# Swaps in a nanobody against a divalent cation tolerance protein

The target is the periplasmic divalent cation tolerance protein from Pseudomonadota; residues are numbered sequentially along each chain shown.

Target sequence: MHSQYIQLQVTVNDRKLAEQLIRALLQKRLIACGQCLPKMDSYYQWQGKIAIDEEYLLLLKTRRQHYQAAEQMIIKHHPYETPEIIATDIAVGHKAYLTWIQDET

Starting nanobody, the first template: QVQLQESGGGLVQAGGSLRLSCAVSGISADRLIAYWYRQAPGKQRELVAIIFNTGSTTYADSAKGRFTISRDNTKNTVYLQMDNLKPEDTAVYYCNAISRRTRYWGQGTQVTVSS

Structure prediction before any mutation:
């Protein structure tokens, strides 16, 4: 059984881009809440080598029905060829908070 | 790879205008997020303006209403139009951009505004 509520996880390499993405998604009511975590080191495979970059992780709360539209907006604003855009189910949550996500999206 | 080269700096009288250019090579300018920063002697580097790959723009408070960032895809160049220049705008201006996972910096161009 799939939750109606999901958290998207998106990585960007610029804080101003993070702010712009979150604001654009909120304005279209594609998410109810967005957090930009502090700068982090990302380790990943790139062209056969391990790369290390500083990035920001975005946590975005929304409903499953909005995933495709949110993904398209993120791709449009994102400078990466293959941006990290994934979603996890919110298995359980405070009912008032989940209702709020529904009301704001 | 992506390279940025600034030009258009120089000496200008207060109240005058300058147009800075940032020539982009290695990728189309419409695929990057471009920034102008400036650094005056003895001061921290500060953001002036941003143009996102979508064309949206953001300005620092000191630049609003006087400076305009823009992009010309046919010349693969990002611009900073600076109007009504003041002596406090004197600084080295740097072009910066994010392409894919890499941030690139230009070498800077000096802008000097005389009273």
């Amino acid at each position: 059984m799939h939750s109606q509520y999901i958290q998207l996880q998106v990585t960007v390499n610029d804080r101003k881009l993070a702010e712009q993405l979150i604001r654009a998604l909120l304005q279209k009511r594609l998410i109810a809440c967005g957090q930009c975590l502090p700068k982090m080191d990302s380790y990943y495979q790139w062209q056969g080598k391990i790369a290390i970059d500083e990035e920001y992780l975005l946590l975005l709360k929304t409903r499953r029905q909005h995933y495709q539209a949110a993904e398209q907006m993120i791709i449009k604003h994102h400078p990466y060829e293959t941006p990290e855009i994934i979603a996890t189910d919110i298995a359980v949550g405070h009912k008032a908070y989940l209702t709020w996500i529904q009301d704001e999206t | 790879q992506v390279q940025l080269q600034e030009s258009g700096g120089g000496l200008v009288q207060a109240g005058g205008s300058l147009r800075l250019s940032c020539a982009v090579s290695g990728i189309s300018a419409d695929r990057l997020i471009a920034y102008w920063y400036r650094q005056a002697p003895g001061k921290q580097r500060e953001l002036v303006a941003i143009i996102f790959n979508t064309g949206s723009t953001t300005y620092a408070d000191s630049a609003k209403g006087r400076f305009t960032i823009s992009r010309d895809n046919t010349k693969n160049t990002v611009y900073l139009q600076m109007d009504n220049l003041k002596p406090e705008d004197t600084a080295v201006y740097y072009c910066n951009a994010i392409s894919r996972r890499t941030r690139y910096w230009g070498q800077g161009t000096q802008v000097t505004v005389s009273s």

Every structure here is modelled, and every outcome is a prediction made by scoring those modelled interfaces; nothing has been measured.

1. What happens with threonine in place of Asn53, in the binder's second variable loop, CDR2? The mutant comes out behind in the prediction, so the template keeps Asn53. Neither version has a binding pose the model is sure of, so there are no trustworthy contacts to compare. The swap trades an amide for a smaller side chain with a hydroxyl and a methyl, but why that costs anything stays open.

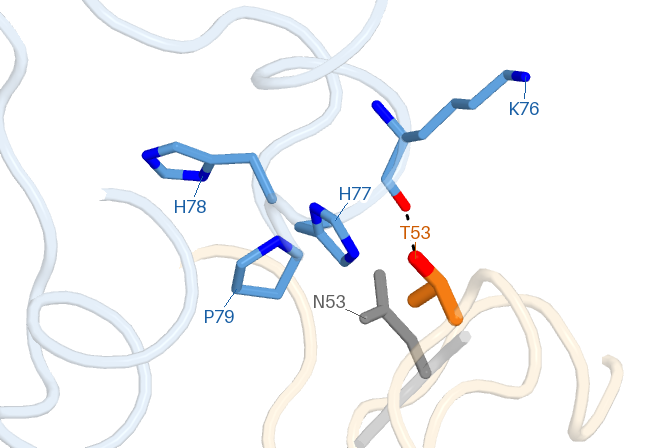
Close-up of threonine in place of Asn53, with the old side chain gray, the new one orange and the target's Lys76, His77, His78 and Pro79 blue. Dashes in these pictures mark polar contacts in a single prediction; the text goes by what most predictions agree on, which may be fewer bonds.

2. Does phenylalanine in place of Ile98, in the binder's third variable loop, CDR3, improve on the same template? In the prediction it falls behind, and Ile98 stays. The swap puts a flat aromatic ring where there was a branched aliphatic chain. Both are greasy, so the difference is mainly one of shape and size. With the pose uncertain before and after, the contacts cannot say whether that matters.

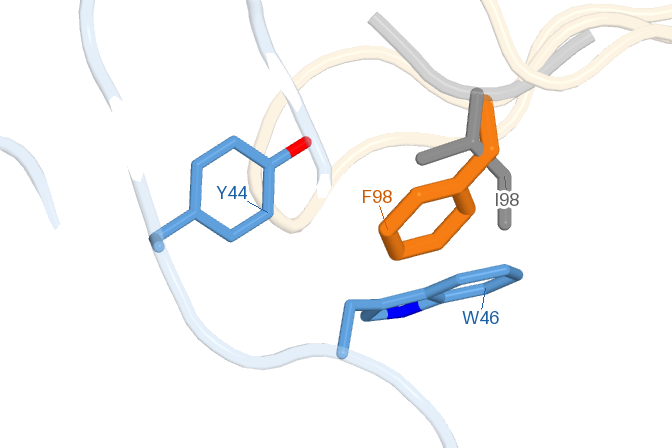
Close-up of phenylalanine in place of Ile98, the old binder laid onto the new pose, with the target's Tyr44 and Trp46.

3. Can lysine stand in for Arg103, near the end of the binder's CDR3? This mutant, too, comes out behind in the prediction, and the arginine is kept. Lysine preserves the positive charge but lacks arginine's broad, flat head group, which can form more hydrogen bonds. Whether that is the reason cannot be read from the models, since neither places the residue reliably against the target.

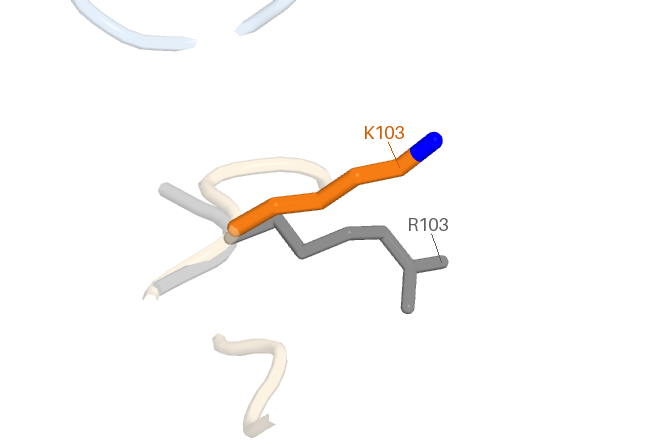
Close-up of lysine in place of Arg103, the old binder laid onto the new pose, with no target residue close enough to be drawn.

4. What does leucine do in place of Thr54, in the binder's CDR2? It leaves the mutant behind in the prediction, and the template is unchanged. Leucine is larger than threonine and has no hydroxyl, so the loop becomes greasier at this point. No dependable pose exists for either version, and the result goes unexplained.

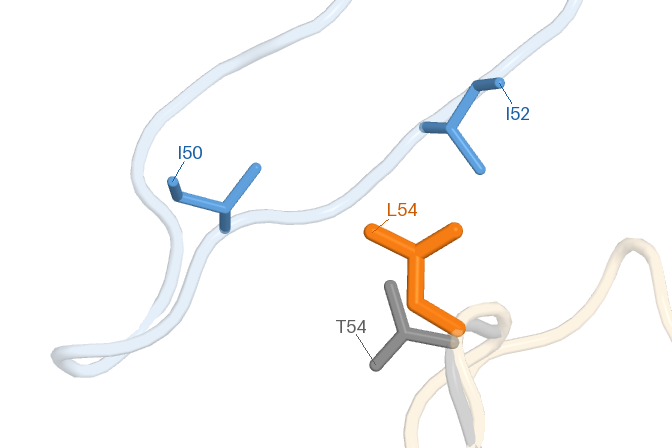
Close-up of leucine in place of Thr54, the old binder laid onto the new pose, with the target's Ile50 and Ile52.

5. What if glycine takes the place of Arg100, in the binder's CDR3, removing a long, charged side chain altogether? The mutant comes out ahead in the prediction and becomes the new template. Arg100 had no reliably modelled contact; Gly100 appears in a confident pose, its backbone hydrogen-bonded to the target's Asn13. A likely reason is size: with no side chain in the way, the loop's backbone may come closer to the target.

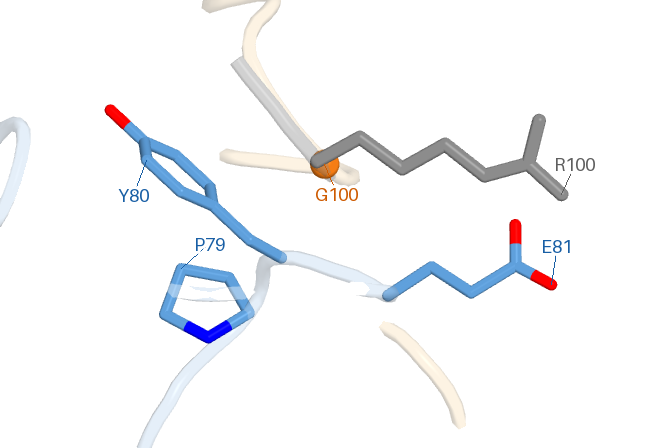
Close-up of glycine in place of Arg100, with the target's Pro79, Tyr80 and Glu81.

6. How does the new template take two swaps at once, leucine in place of Ile50 in CDR2 and phenylalanine in place of Gly100 in CDR3? Far behind in the prediction, so both are dropped. In the template, the binder's Ile50 lies against the target's Lys16, and Gly100 makes its backbone bond to the target's Asn13. The mutant has no trustworthy pose, and both contacts go with it. Phenylalanine's bulk may crowd the loop, but the pair does not show which swap does the harm.

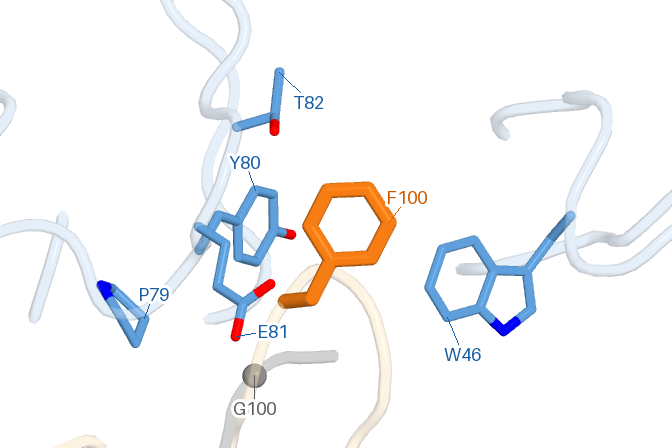
Close-up of phenylalanine in place of Gly100, with the target's Trp46, Pro79, Tyr80, Glu81 and Thr82.

7. Would larger, more polar side chains serve CDR2 better, with tyrosine in place of Ile50 and glutamine in place of Thr54? The prediction puts this mutant far behind, and the template stands. Its Ile50 rests on the target's Lys16, while its Thr54 sits against the target's Lys76 and His77. Neither contact survives in a pose that can be relied on. The added size may fit poorly here, though the two swaps cannot be judged separately.

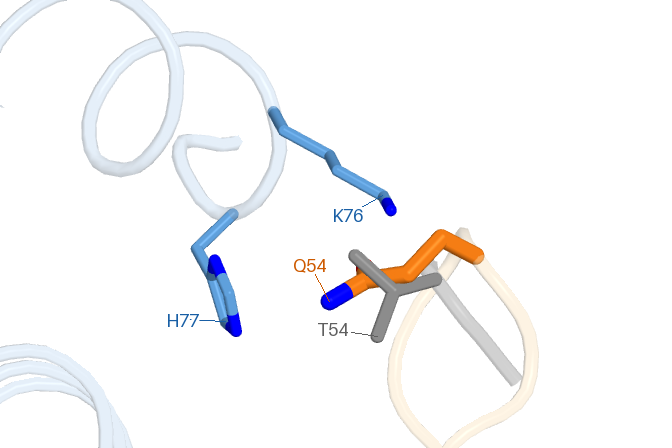
Close-up of glutamine in place of Thr54, the variant laid onto the earlier design's pose, with the target's Lys76 and His77.

8. What follows from serine in place of Gly100 together with isoleucine in place of Arg101, its neighbor in the binder's CDR3? The mutant lands far behind in the prediction and is not carried forward. The template's Arg101 lies against the target's Tyr44 and Tyr80 and forms a salt bridge with its Glu55, while Gly100 bonds to Asn13 through its backbone. None of this is reliably modelled afterwards. Isoleucine has no charge to offer Glu55, a plausible part of the loss, but serine arrived with it.

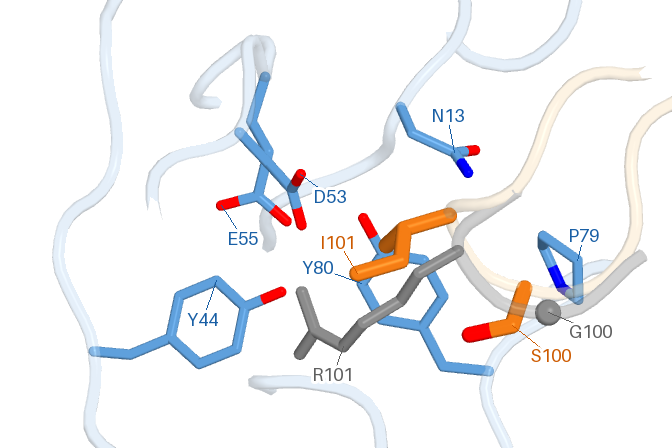
Close-up of isoleucine in place of Arg101 and serine in place of Gly100, the variant laid onto the earlier design's pose, with the target's Asn13, Tyr44, Asp53, Glu55, Pro79 and Tyr80.

9. Suppose valine goes in place of Thr58, at the far end of CDR2, and glycine in place of Arg101: does the interface hold? It does not; the mutant is far behind in the prediction, and the template stays. Thr58 has only a marginal contact with the target's Gln20, whereas Arg101 touches two target tyrosines and pairs with Glu55. Glycine can supply neither the charge nor the reach, so its share may well be the larger one, though this mutant cannot prove it.

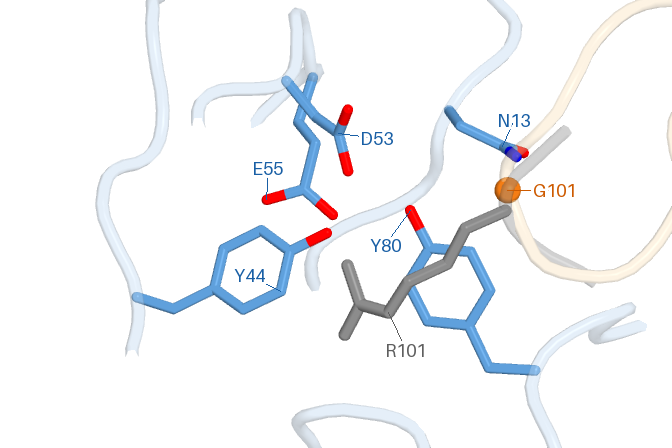
Close-up of glycine in place of Arg101, the variant laid onto the earlier design's pose, with the target's Asn13, Tyr44, Asp53, Glu55 and Tyr80.

10. What is the effect of phenylalanine in place of Tyr35, in the binder's first variable loop, CDR1, combined with leucine in place of Arg101? Once more the mutant comes out far behind in the prediction, and neither swap is kept. Tyr35 touches the target's Asp14 and hydrogen-bonds to it, which phenylalanine, lacking the hydroxyl, cannot do. Leucine likewise cannot form Arg101's salt bridge with Glu55. Either loss could weaken the modelled interface, and the two are not separated.

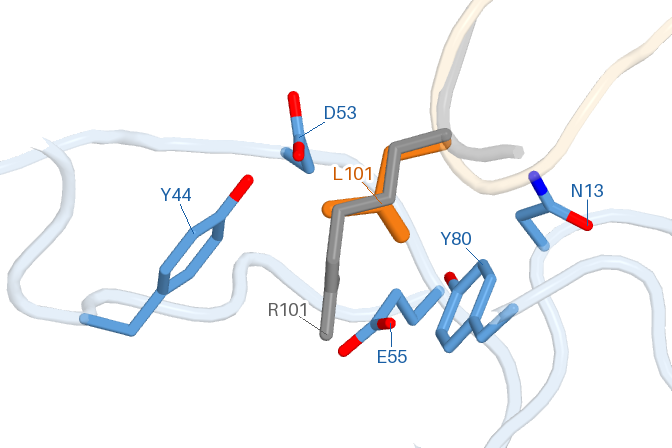
Close-up of leucine in place of Arg101, the variant laid onto the earlier design's pose, with the target's Asn13, Tyr44, Asp53, Glu55 and Tyr80.

11. Do two greasy swaps help, leucine in place of Ile33 in CDR1 and isoleucine in place of Gly100 in CDR3? The prediction sets the mutant far behind, leaving the template as it was. Ile33 nestles against the target's Leu17 and Pro79, and Gly100 holds Asn13 by its backbone; with the swaps, no pose is dependable. Leucine is a close relative of isoleucine, so the side chain added at 100 looks the likelier problem, but that is only an inference.

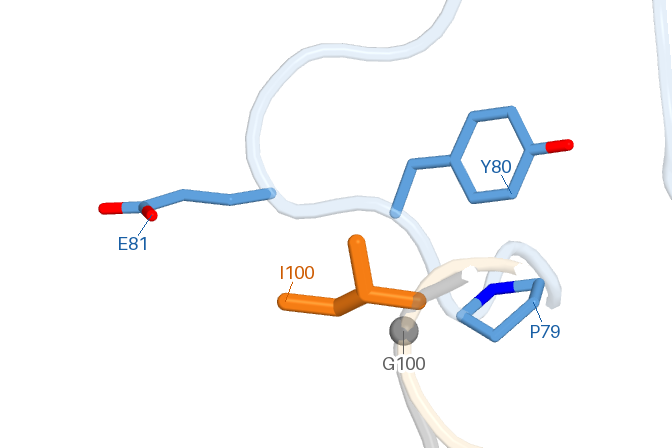
Close-up of isoleucine in place of Gly100, the variant laid onto the earlier design's pose, with the target's Pro79, Tyr80 and Glu81.

12. What does a negative charge do in CDR2, with aspartate in place of Ser56? The mutant comes out behind in the prediction, and serine remains. Ser56 only grazes the target's Gln20; Asp56 grazes Gln20 and His77. The new side chain therefore gains no firm contact to pay for its charge, but such small changes do not really explain the drop.

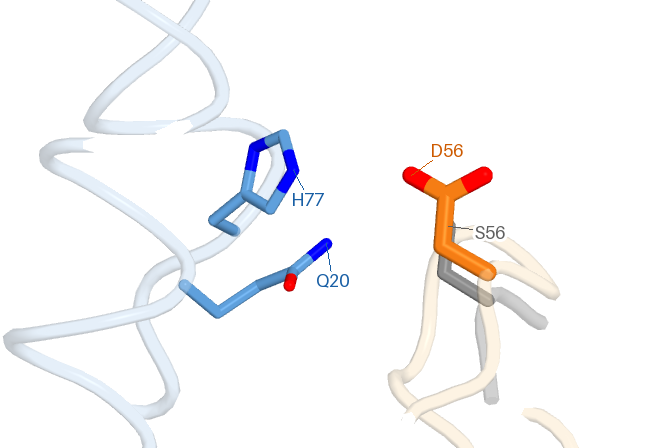
Close-up of aspartate in place of Ser56, with the target's Gln20 and His77.

13. How much can one methyl group matter, with serine in place of Thr54 in CDR2? The mutant comes out far behind in the prediction, so threonine stays. Thr54 rests against the target's Lys76 and His77, and serine, which keeps the hydroxyl but lacks the methyl, is not placed there with any confidence. The missing methyl may leave too little surface for that contact.

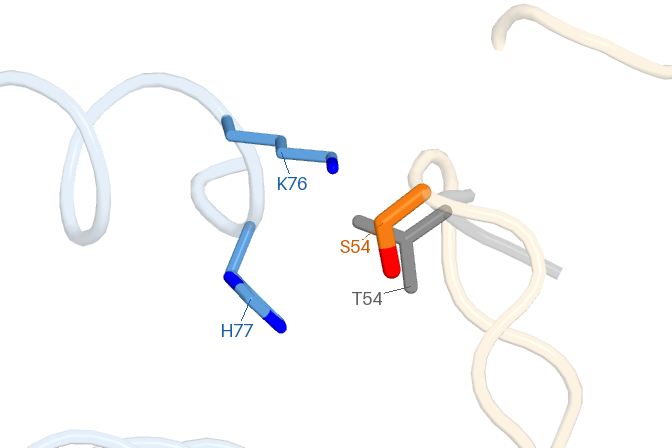
Close-up of serine in place of Thr54, with the target's Lys76 and His77.

14. And valine in place of Gly100, this time as the only swap? The mutant is far behind in the prediction, and glycine is kept. The backbone bond to the target's Asn13 is no longer reliably modelled. Because nothing else changes, the loss belongs to this swap, and it fits the idea that a side chain at this point of CDR3 takes up room the loop needs.

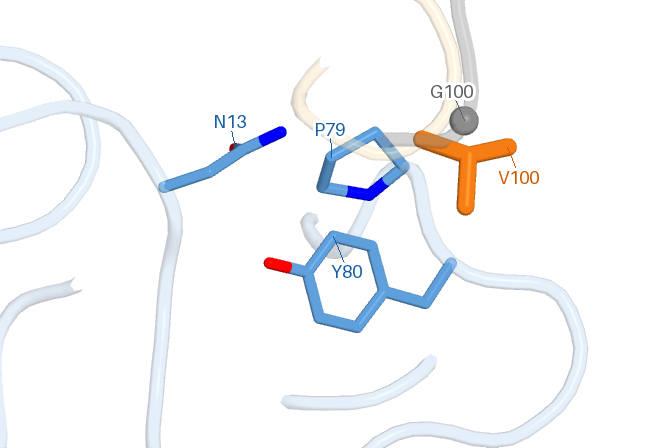
Close-up of valine in place of Gly100, the variant laid onto the earlier design's pose, with the target's Asn13, Pro79 and Tyr80.

15. What does isoleucine bring in place of Asn53, in CDR2? It comes out ahead in the prediction, and the template now carries Ile53. Asn53 has only faint contacts with the target's Lys76, His77, His78 and Pro79; Ile53 settles firmly against Pro79. A greasy side chain probably suits the nonpolar proline better than a polar amide does.

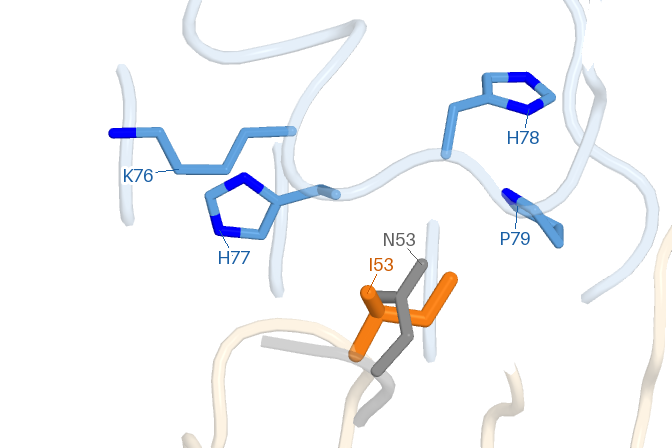
Close-up of isoleucine in place of Asn53, with the target's Lys76, His77, His78 and Pro79.

16. On the template with Ile53, what do aspartate in place of Ser56 and leucine in place of Ile98 do together? The mutant comes out ahead in the prediction, and both swaps are carried forward. Asp56 now hydrogen-bonds to the target's Gln20, which Ser56 only grazed. Leu98 lies against Asn13, where Ile98 had touched Asp14 and Pro79, and the binder's Arg101 gains a hydrogen bond to Tyr80. Aspartate fell behind when tried alone on the earlier template, so its benefit may depend on its partner or on Ile53; the credit cannot be divided.

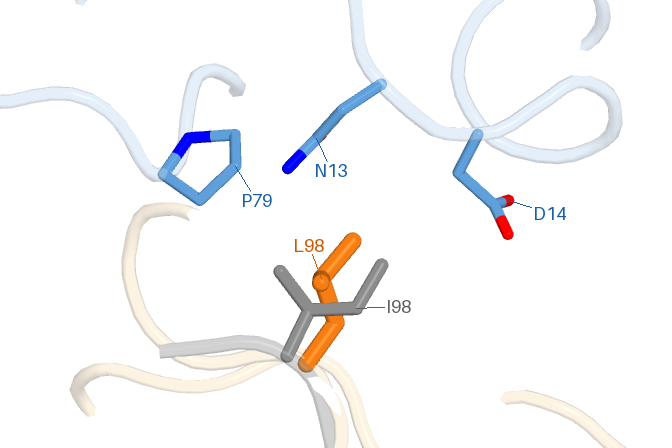
Close-up of leucine in place of Ile98, with the target's Asn13, Asp14 and Pro79.

This last mutant is the best design overall, predicted to be far better than the start, with a confidently modelled interface. It carries Ile53, Asp56, Leu98 and Gly100.

Final nanobody: QVQLQESGGGLVQAGGSLRLSCAVSGISADRLIAYWYRQAPGKQRELVAIIFITGDTTYADSAKGRFTISRDNTKNTVYLQMDNLKPEDTAVYYCNALSGRTRYWGQGTQVTVSS

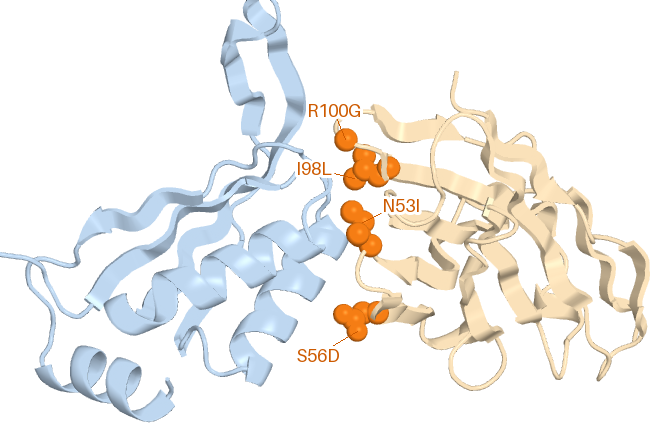
The whole final complex, with the target pale blue, the binder pale orange and the side chains that differ from the start as orange spheres.

What does this target want from a binder? The predictions favor a positive charge at 101, where arginine pairs with the target's Asp53 and Glu55 and lies against Tyr44 and Tyr80. Isoleucine, glycine and leucine there all fell far behind, though always alongside another swap. Position 100 favors glycine: valine alone lost heavily, as did every mutant with a larger side chain there. Around them, Arg103 pairs with the target's Asp14, and Tyr35 hydrogen-bonds to it.

In CDR2, the predictions favor a greasy residue at 53 to meet Pro79, and threonine at 54 to rest on Lys76 and His77; serine was too little there, and leucine and glutamine did no better, though glutamine was tried only in a pair. Ile50, Phe52 and the framework's Leu47 cover Lys16, while Ile33 meets Leu17. Aspartate at 56 and leucine at 98 are favored only as a pair. What to avoid, then, is bulk at 100, loss of charge at 101 and trimming at 54.